# Reading an antibody interface on a bacterial FHA protein

An arginine stands out on one side of this site on a bacterial FHA protein, met by acidic side chains and a tyrosine from an antibody Fv. The antibody also reaches a patch of valines and the stretch near the target's N-terminus. All structures and binding effects described here are computed, and none has been measured.

Target sequence: MVLSKVVTTIGKPGVAVASITKRHQGHVLAHVEGPDRPLLNGTPMGESPVPLKHGDRITLAGTEMQFEQG

Starting antibody: VH: QVQLVQSGAEVRKPGASVTVSCKTSGYKFLAFGVVWVRQAPGQGLEWMGVIYPFDSETYFAQKFKGRVTLTRDTSTSTVFMELSSLRSDDTAIYYCAREPTVPGFGAPPTETIFWGQGTLVTVSS VL: DIVMTQSPLSLPVTPGEAASISCRSSQSLLHSNGYNLLDWYLQKPGQSPQLLIYLASNRATGVPHRFSGSGSGTEFTLKISRVEAEDVGVYYCMQFLDDLTFGQGTKVEIK

Folding the sequences together gives this model.
């Protein structure tokens, strides 16, 4: 998936939903809703949004995806 | 349910400033930006700018740079829009909204944007 | 900036007849995920804008099925299959691919 300036939501409602926001200095991942937290490189996210780096792996609602900066 | 509730109507004289608050609920405040749009009487809708509450980063339409300040208070999930050096043509209804979103990779479509109720700002002598 | 152009700007209609509003963008609004980043709003007299259609073709919660949206890329259409008196107001298209840009509005009124 190619990310744009618009905020993108990913995941499954009721399970885990996250957002990816494109900023001038890079992308930020945030947990939006659901009991399952996104895993960033295997580690559950806390409450605060975190910056993404090229190659980061996000696991959400049982699906793994890789962030690529282009 | 996502809600954005704005402060009440304001009257100001030219040259003054006004601040409109926008209290959000029903979603994670830090996860989405808040956009501001206005509508002068008898005219269309005009985007003013956006604030991202996570780090207070802001972007503005060129017309408003230098006159609009956007801030937030994370403890109350509230955004504030201040418009300075008011002129009579700043008379308008000002709206906040949760920024539009798009579903990613295979996700079903969901509603993209949620609006506040609007705040009338009247600038008159 | 992405320029949005609506036509017609004024649309008098007879109740029970169909209505059609066009919206054209200066750039394609098709996102790489397959959705068109275009919403339609209705502003009834004295009210704030309300979301009618999102992502070009999806009805917002509570919106009657007589409203439908179609189109892709640069050309979009909102149709009202049978206009009712409550449908009067100004209709706006809005793009959100790059910031927000609105069409000029189409005033629908009963003749």
């Amino acid at each position: 998936m190619v990310l744009s300036k618009v905020v993108t939501t990913i995941g499954k409602p009721g399970v885990a939903v996250a957002s990816i926001t494109k900023r001038h200095q890079g992308h930020v991942l945030a947990h939006v809703e659901g009991p399952d937290r996104p895993l960033l490189n295997g580690t559950p996210m806390g409450e605060s949004p975190v910056p993404l780096k090229h190659g980061d792996r996000i696991t959400l609602a049982g699906t793994e995806m890789q962030f690529e900066q282009g | 349910q996502v809600q954005l509730v704005q402060s009440g109507a304001e009257v100001r004289k030219p040259g003054a400033s006004v601040t409109v608050s926008c209290k959000t609920s029903g979603y994670k405040f830090l996860a989405f930006g808040v956009v501001w749009v206005r509508q002068a009487p008898g005219q269309g809708l005009e985007w003013m700018g956006v604030i991202y509450p996570f780090d207070s980063e802001t972007y503005f339409a060129q017309k408003f740079k230098g006159r609009v300040t956007l801030t937030r208070d994370t403890s109350t999930s509230t955004v504030f829009m201040e418009l300075s050096s008011l002129r009579s043509d700043d008379t308008a209804i000002y709206y906040c909204a949760r920024e539009p979103t798009v579903p990613g990779f295979g996700a079903p479509p969901t509603e993209t944007i949620f609006w506040g109720q609007g705040t009338l700002v009247t600038v008159s002598s | 900036d992405i320029v949005m152009t609506q036509s017609p700007l004024s649309l008098p209609v007879t109740p029970g007849e169909a209505a059609s509003i066009s919206c054209r963008s200066s750039q394609s609004l098709l996102h790489s995920n397959g959705y068109n980043l275009l919403d339609w709003y209705l502003q009834k007299p004295g009210q704030s804008p309300q979301l009618l259609i999102y992502l070009a073709s999806n009805r917002a919660t509570g919106v009657p099925h007589r409203f439908s949206g179609s189109g892709s890329g640069t050309e979009f259409t909102l149709k009202i299959s049978r206009v009712e008196a409550e449908d009067v107001g100004v209709y706006y298209c809005m793009q959100f691919l790059d910031d927000l840009t609105f069409g000029q509005g189409t005033k629908v009124e009963i003749k």

Heavy-chain and light-chain residues carry the prefixes H: and L:, and target residues have none. Numbering runs sequentially along each chain and follows no antibody scheme. Each design is compared with the parent, the best design up to that point.

## The loops surrounding the site

What happens when H:F54Q/L:L37Q replaces two hydrophobic side chains with glutamine?

Prediction: The design performs about like the parent in silico, and the parent stays. Beforehand, H:F54 in CDR-H2 rests on P49 and L:L37 in CDR-L1 rests on V6. The glutamines cannot be placed reliably, so whether they preserve these contacts is unknown.

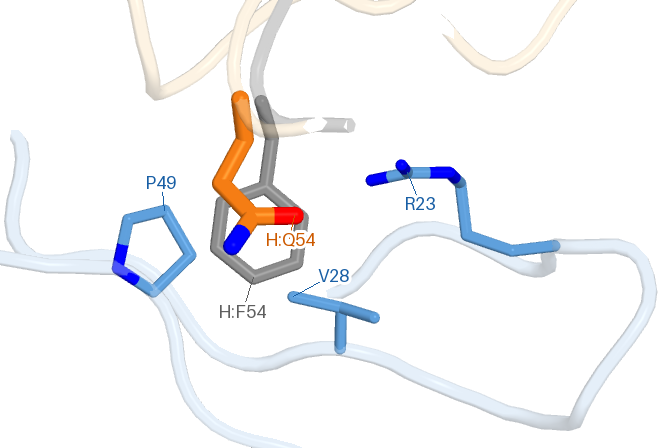
H:F54Q is shown with the old side chain in gray, the new one in orange, and target residues R23, V28 and P49 in blue. Throughout, dashed lines are the polar contacts of just the one model drawn; the text goes by what most predictions agree on, which may be fewer bonds.

How does H:P100G, in CDR-H3, affect binding?

Prediction: Binding is expected to be essentially unchanged, and the swap is not kept. Proline only grazes V6 and V7, and glycine grazes V7. Hydrogen bonds disappear elsewhere, from H:Y59 to H24, L:H31 to S4 and L:S32 to V2, which suggests that they contribute little.

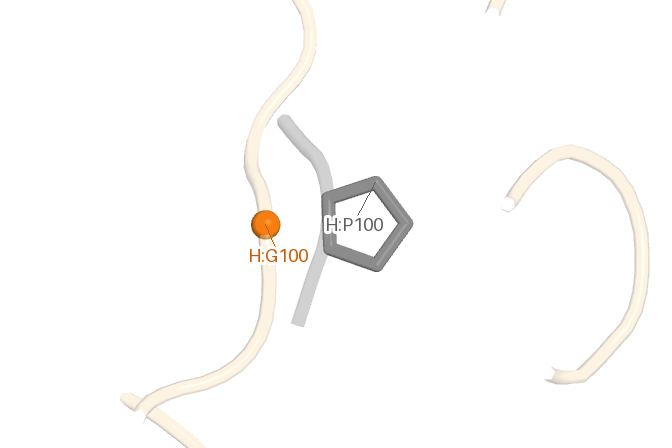
H:P100G is shown, with no target residue near enough to draw.

What about tryptophan at that position, as part of H:K28V/H:P100W?

Prediction: This design is predicted to bind more weakly and is dropped. In the parent, H:K28 of CDR-H1 hydrogen-bonds to target H31 and lies against H31 and V32. The new arrangement is uncertain. Either shortening the lysine or forcing a large ring into CDR-H3 could be responsible.

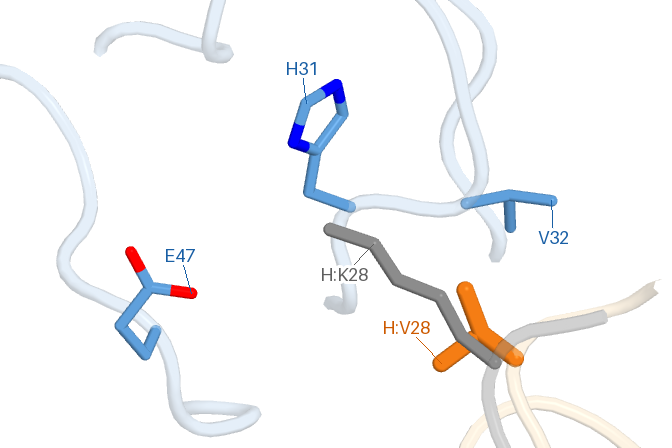
H:K28V is shown with target H31, V32 and E47.

Does adding a hydroxyl to CDR-L2 through L:A60S matter?

Prediction: The design is level with the parent in silico, so alanine stays. Neither residue makes lasting contact with the target, leaving the hydroxyl no evident partner there.

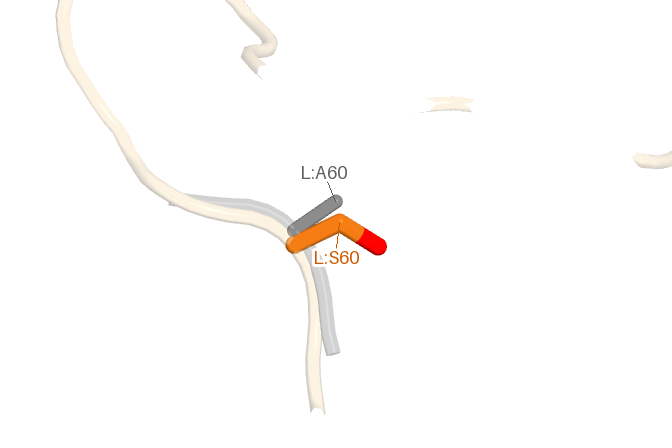
L:A60S is shown, with no target residue within drawing range.

What follows from H:Y52P in CDR-H2?

Prediction: Computed binding stays about the same, and the parent is retained. Tyrosine lies against T21 and R23, whereas proline only brushes R23. The H:E57 salt bridge to R23 and the H:Y59 contacts with H24 also go, while H:T110 settles against P13. That gain may compensate, or the lost contacts may be dispensable.

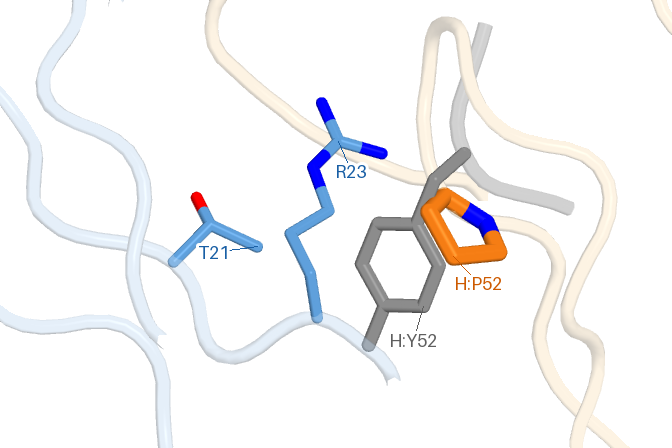
H:Y52P is shown beside target T21 and R23.

How does H:F105I/L:D99W, spanning CDR-H3 and CDR-L3, fare?

Prediction: It is expected to bind about as well as the parent, and neither swap is kept. H:F105 originally skims M1, and L:D99 forms a salt bridge with K5. Tryptophan cannot supply that charge, but without a dependable model of the new residues, the contacts do not explain the tolerance.

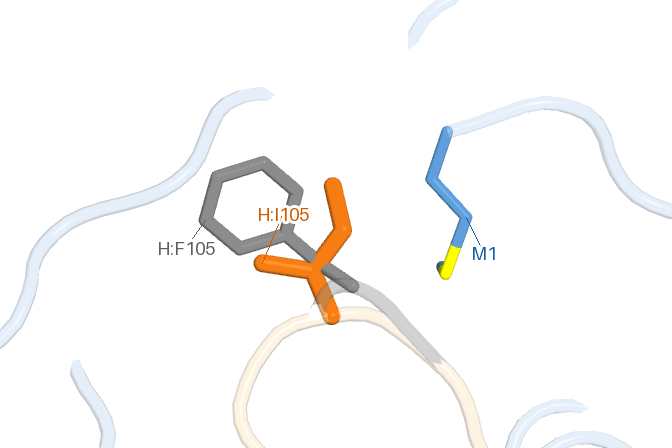
H:F105I is shown near target M1.

## CDR-H2 and its CDR-H1 neighbor

What does H:F54S do on its own?

Prediction: The design is predicted to bind more tightly and becomes the parent. Serine sits against P49, as phenylalanine does, and the L:S32 hydrogen bond to the V2 backbone is lost. No added contact explains the gain. A small polar residue may simply fit this spot more comfortably than an aromatic ring.

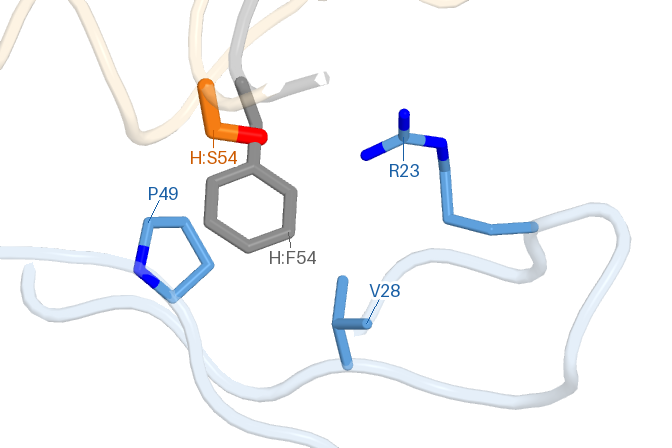
H:F54S is shown with target R23, V28 and P49.

What results when H:A31V/H:E57D enlarges one side chain and shortens another?

Prediction: Modelled binding hardly moves, so the parent stands. Valine presses on A30, where alanine makes only glancing contact with A30 and its surroundings. Aspartate keeps the charge of H:E57 but loses its salt bridge to R23 and its packing against R23 and H24, probably for lack of reach. Elsewhere, H:K28 trades packing for hydrogen bonding at target H31, and H:T101 comes off T9. Gains and losses may cancel.

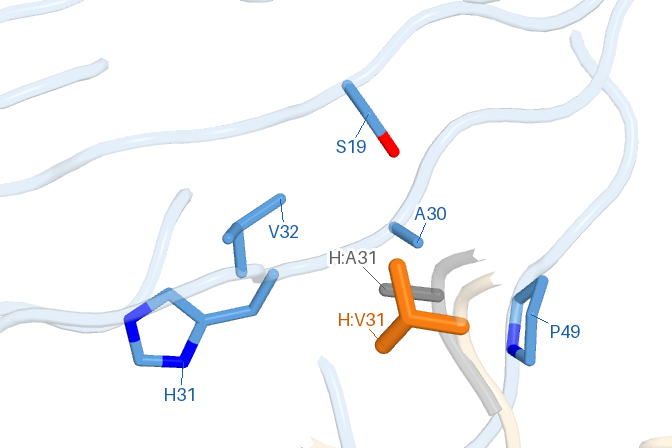
H:A31V is shown among target S19, A30, H31, V32 and P49.

## The target's N-terminal stretch

What is the effect of H:V102S/H:G104Y in CDR-H3?

Prediction: The design is expected to be a far weaker binder and is discarded. In the parent, H:V102 leans on V6 and pairs its backbone with V7 and T9, and H:G104 continues the pairing at T9. No trustworthy structure emerges after the swaps. Valine favors an extended strand and glycine needs little room, so either replacement could upset this pairing.

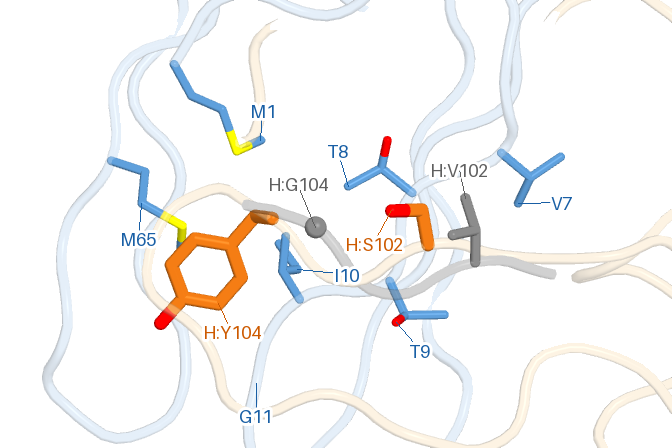
H:V102S/H:G104Y is shown with target residues including V7, T8, T9, I10 and G11.

How does H:E99H, near the start of the same loop, compare with the parent?

Prediction: It underperforms in silico, and glutamate stays. H:E99 lies against V7 and has no salt bridge to the target. The histidine's placement is unresolved, so it is only an inference that its rigid ring, or the lost charge, disturbs the loop.

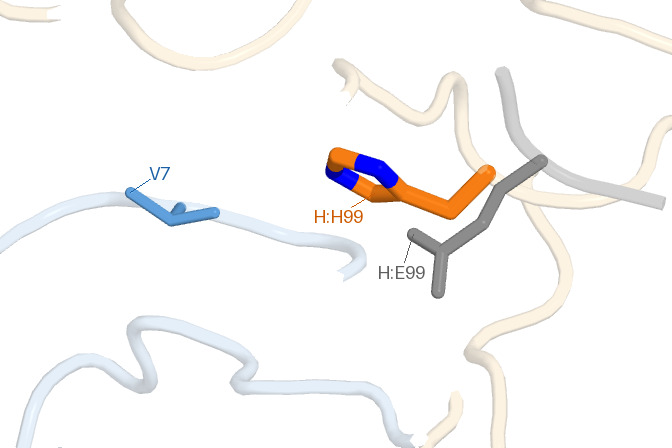
H:E99H is shown next to target V7.

What does lengthening an acidic side chain with L:D98E do?

Prediction: Little change in binding is predicted, and the swap is left behind. The CDR-L3 aspartate lies against K5 and forms a salt bridge with it, while glutamate makes only faint contact. Neighboring L:D99 also pairs with K5, which may cushion the loss.

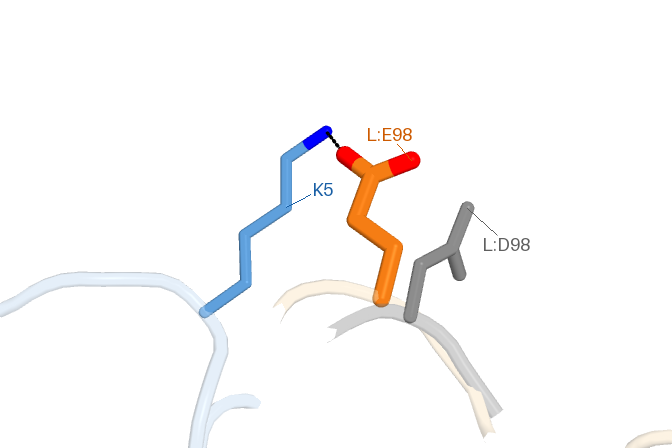
L:D98E is shown next to target K5.

What happens when H:G104S/L:L97G removes one glycine and introduces another?

Prediction: The design outperforms the parent in silico, and both swaps are carried forward. H:S104 preserves the backbone pairing with T9, and its hydroxyl also hydrogen-bonds to the T9 backbone. A short polar side chain seems well suited to this strand edge. In CDR-L3, leucine and glycine both only brush the region around K5 and V6. Elsewhere, L:H31 gains packing against target L3, H:S54 bonds to R23, and H:E57 bonds to the H24 backbone. Neither swap can take sole credit.

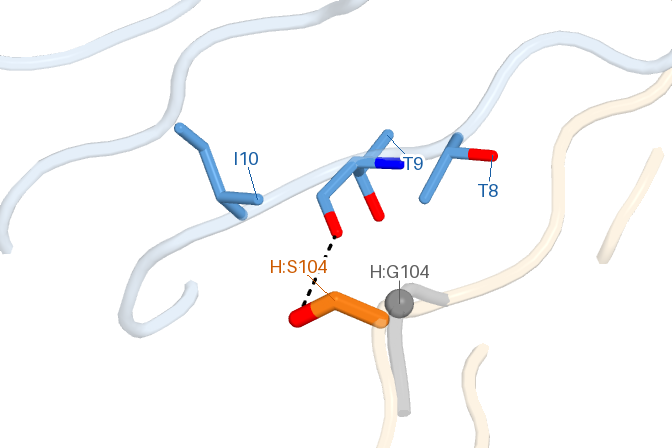
H:G104S is shown alongside target T8, T9 and I10.

What if the leucine returns, in L:N58Y/L:G97L?

Prediction: Weaker binding is expected, so the parent is unchanged. Position L:58 in CDR-L2 has no stable target contact with either residue. With leucine restored, L:H31 comes off target L3 and L:D98 loses its salt bridge to K5. Glycine may therefore help its neighbors settle onto the target, although the accompanying tyrosine prevents a clean test.

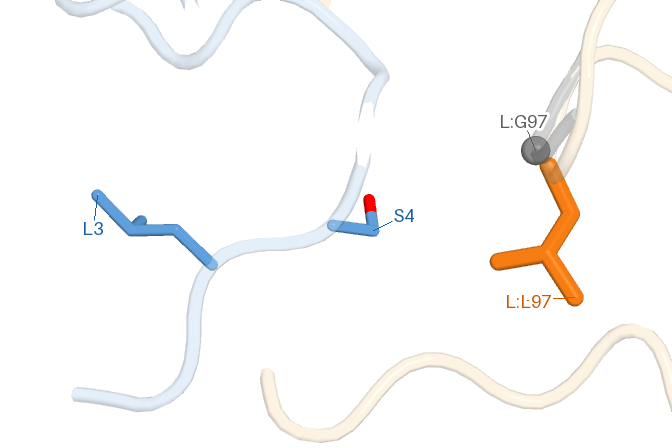
L:G97L is shown near target L3 and S4.

## The face around P49 and V32

How does H:S54T/L:S28D perform?

Prediction: This pair underperforms in silico and is not adopted. Threonine keeps the contact with P49 but lacks serine's hydrogen bond to R23. In CDR-L1, serine and aspartate alike just graze target L3. The cost could come from the added methyl group or from the new negative charge.

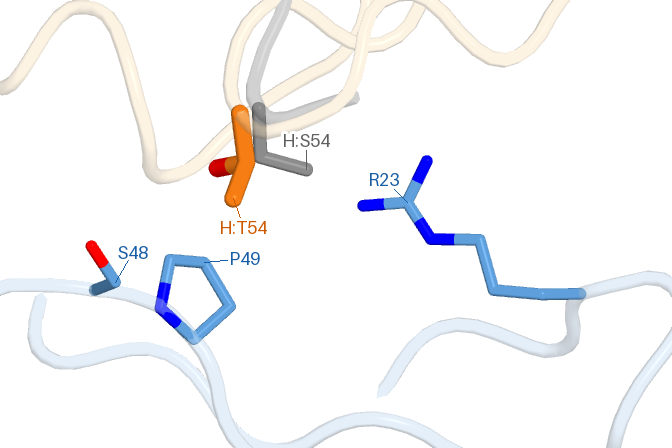
H:S54T is shown with target R23, S48 and P49.

What comes of removing a methyl group with H:A31G?

Prediction: The design is predicted to bind more weakly, and alanine remains. Alanine lightly touches S19, T21, A30, H31 and V32, whereas glycine makes a backbone hydrogen bond to S19. That bond apparently fails to offset the emptier space or the looser backbone. The earlier tolerance of valine, alongside H:E57D, fits a preference for having a side chain here.

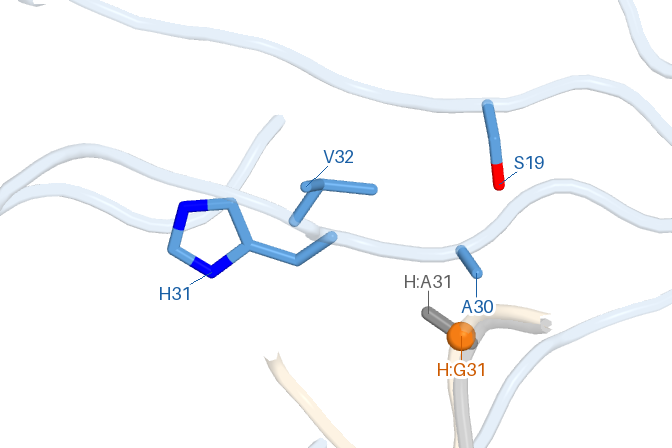
H:A31G is shown among target S19, A30, H31 and V32.

What does H:F32L do at the adjacent CDR-H1 position?

Prediction: The design is expected to be a much stronger binder and takes over as parent. Phenylalanine contacts V7, S19 and V32, while leucine keeps only the valines. Around it, H:K28 gains backbone pairing with V32 and H:A31 closes onto V32, and farther off H:T110 meets P13. The smaller hydrophobic residue plausibly lets CDR-H1 seat more closely. The gain comes even though H:Y52 leaves T21, H:S54 loses its bond to R23, and H:E57 loses its bond to the H24 backbone.

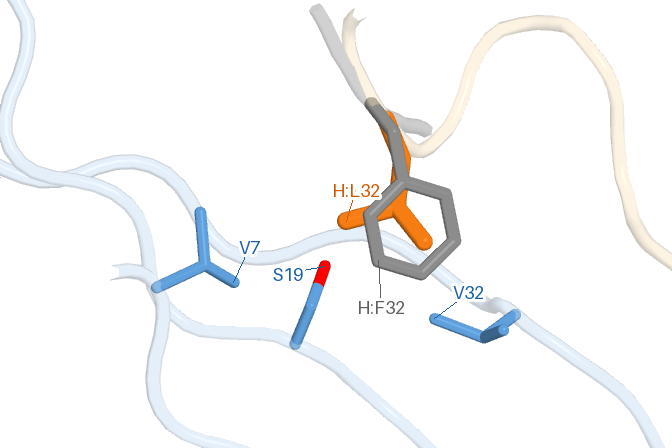
H:F32L is shown with target V7, S19 and V32.

What is the result of H:R98F at the base of CDR-H3?

Prediction: It underperforms by a wide margin in silico and is rejected. Arginine scarcely reaches V32, and phenylalanine holds no consistent target contact. Yet H:L32 comes away from V7, and the H:S104 side chain loses its bond to T9. New contacts, from H:Y27 to V32 and E33 and a salt bridge from H:K28 to E47, do not make up the difference. The arginine probably supports the shape of the binding loops.

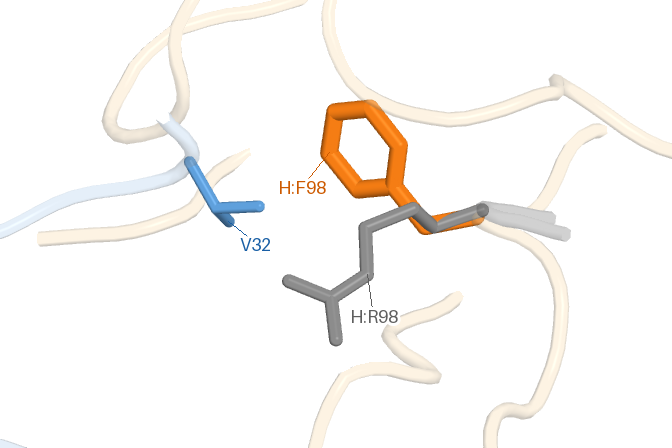
H:R98F is shown near target V32.

## The interface as a whole

The best design overall is H:F32L/H:F54S/H:G104S/L:L97G. It is predicted to bind far more tightly than the starting antibody, and its interface is modelled with confidence.

Final antibody: VH: QVQLVQSGAEVRKPGASVTVSCKTSGYKFLALGVVWVRQAPGQGLEWMGVIYPSDSETYFAQKFKGRVTLTRDTSTSTVFMELSSLRSDDTAIYYCAREPTVPSFGAPPTETIFWGQGTLVTVSS VL: DIVMTQSPLSLPVTPGEAASISCRSSQSLLHSNGYNLLDWYLQKPGQSPQLLIYLASNRATGVPHRFSGSGSGTEFTLKISRVEAEDVGVYYCMQFGDDLTFGQGTKVEIK

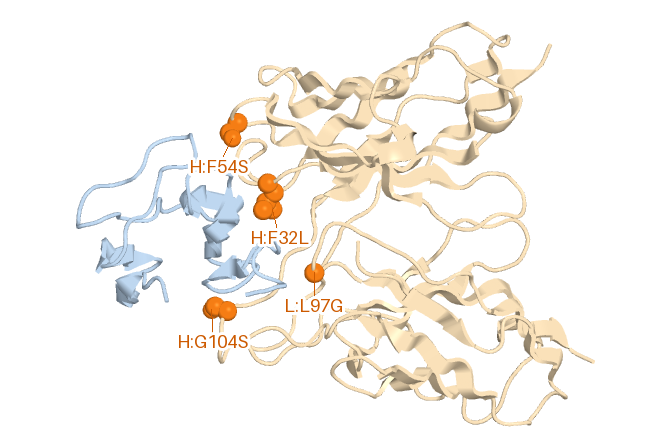
The final complex is shown with the target in pale blue, the antibody in pale orange, and side chains that differ from the start as orange spheres.

The predictions favor a binder that pairs its CDR-H3 backbone with the target strand from V7 to T9. That means keeping valine at H:102, with H:E99 and H:T101 against V7, and a small residue at H:104, where serine can bond to the strand edge. Across V7 and V32, they favor leucine over phenylalanine at H:32, supported by alanine at H:31 and the long side chain of H:K28.

Beside P49, serine is the preferred residue among those tried at H:54. Acidic groups meet the target's positive charges, H:D55 and H:E57 at R23 and L:D98 and L:D99 at K5, although individual salt bridges can be lost with little predicted effect. L:L37 and L:F96 cover V6, and glycine at L:97 is favored in combination with H:S104.

The predictions argue against glycine at H:31, histidine at H:99 and the pairs H:K28V/H:P100W, L:N58Y/L:G97L and H:S54T/L:S28D. They weigh most heavily against H:V102S/H:G104Y at the paired strand and against phenylalanine in place of H:R98, a residue that appears to matter despite hardly meeting the target.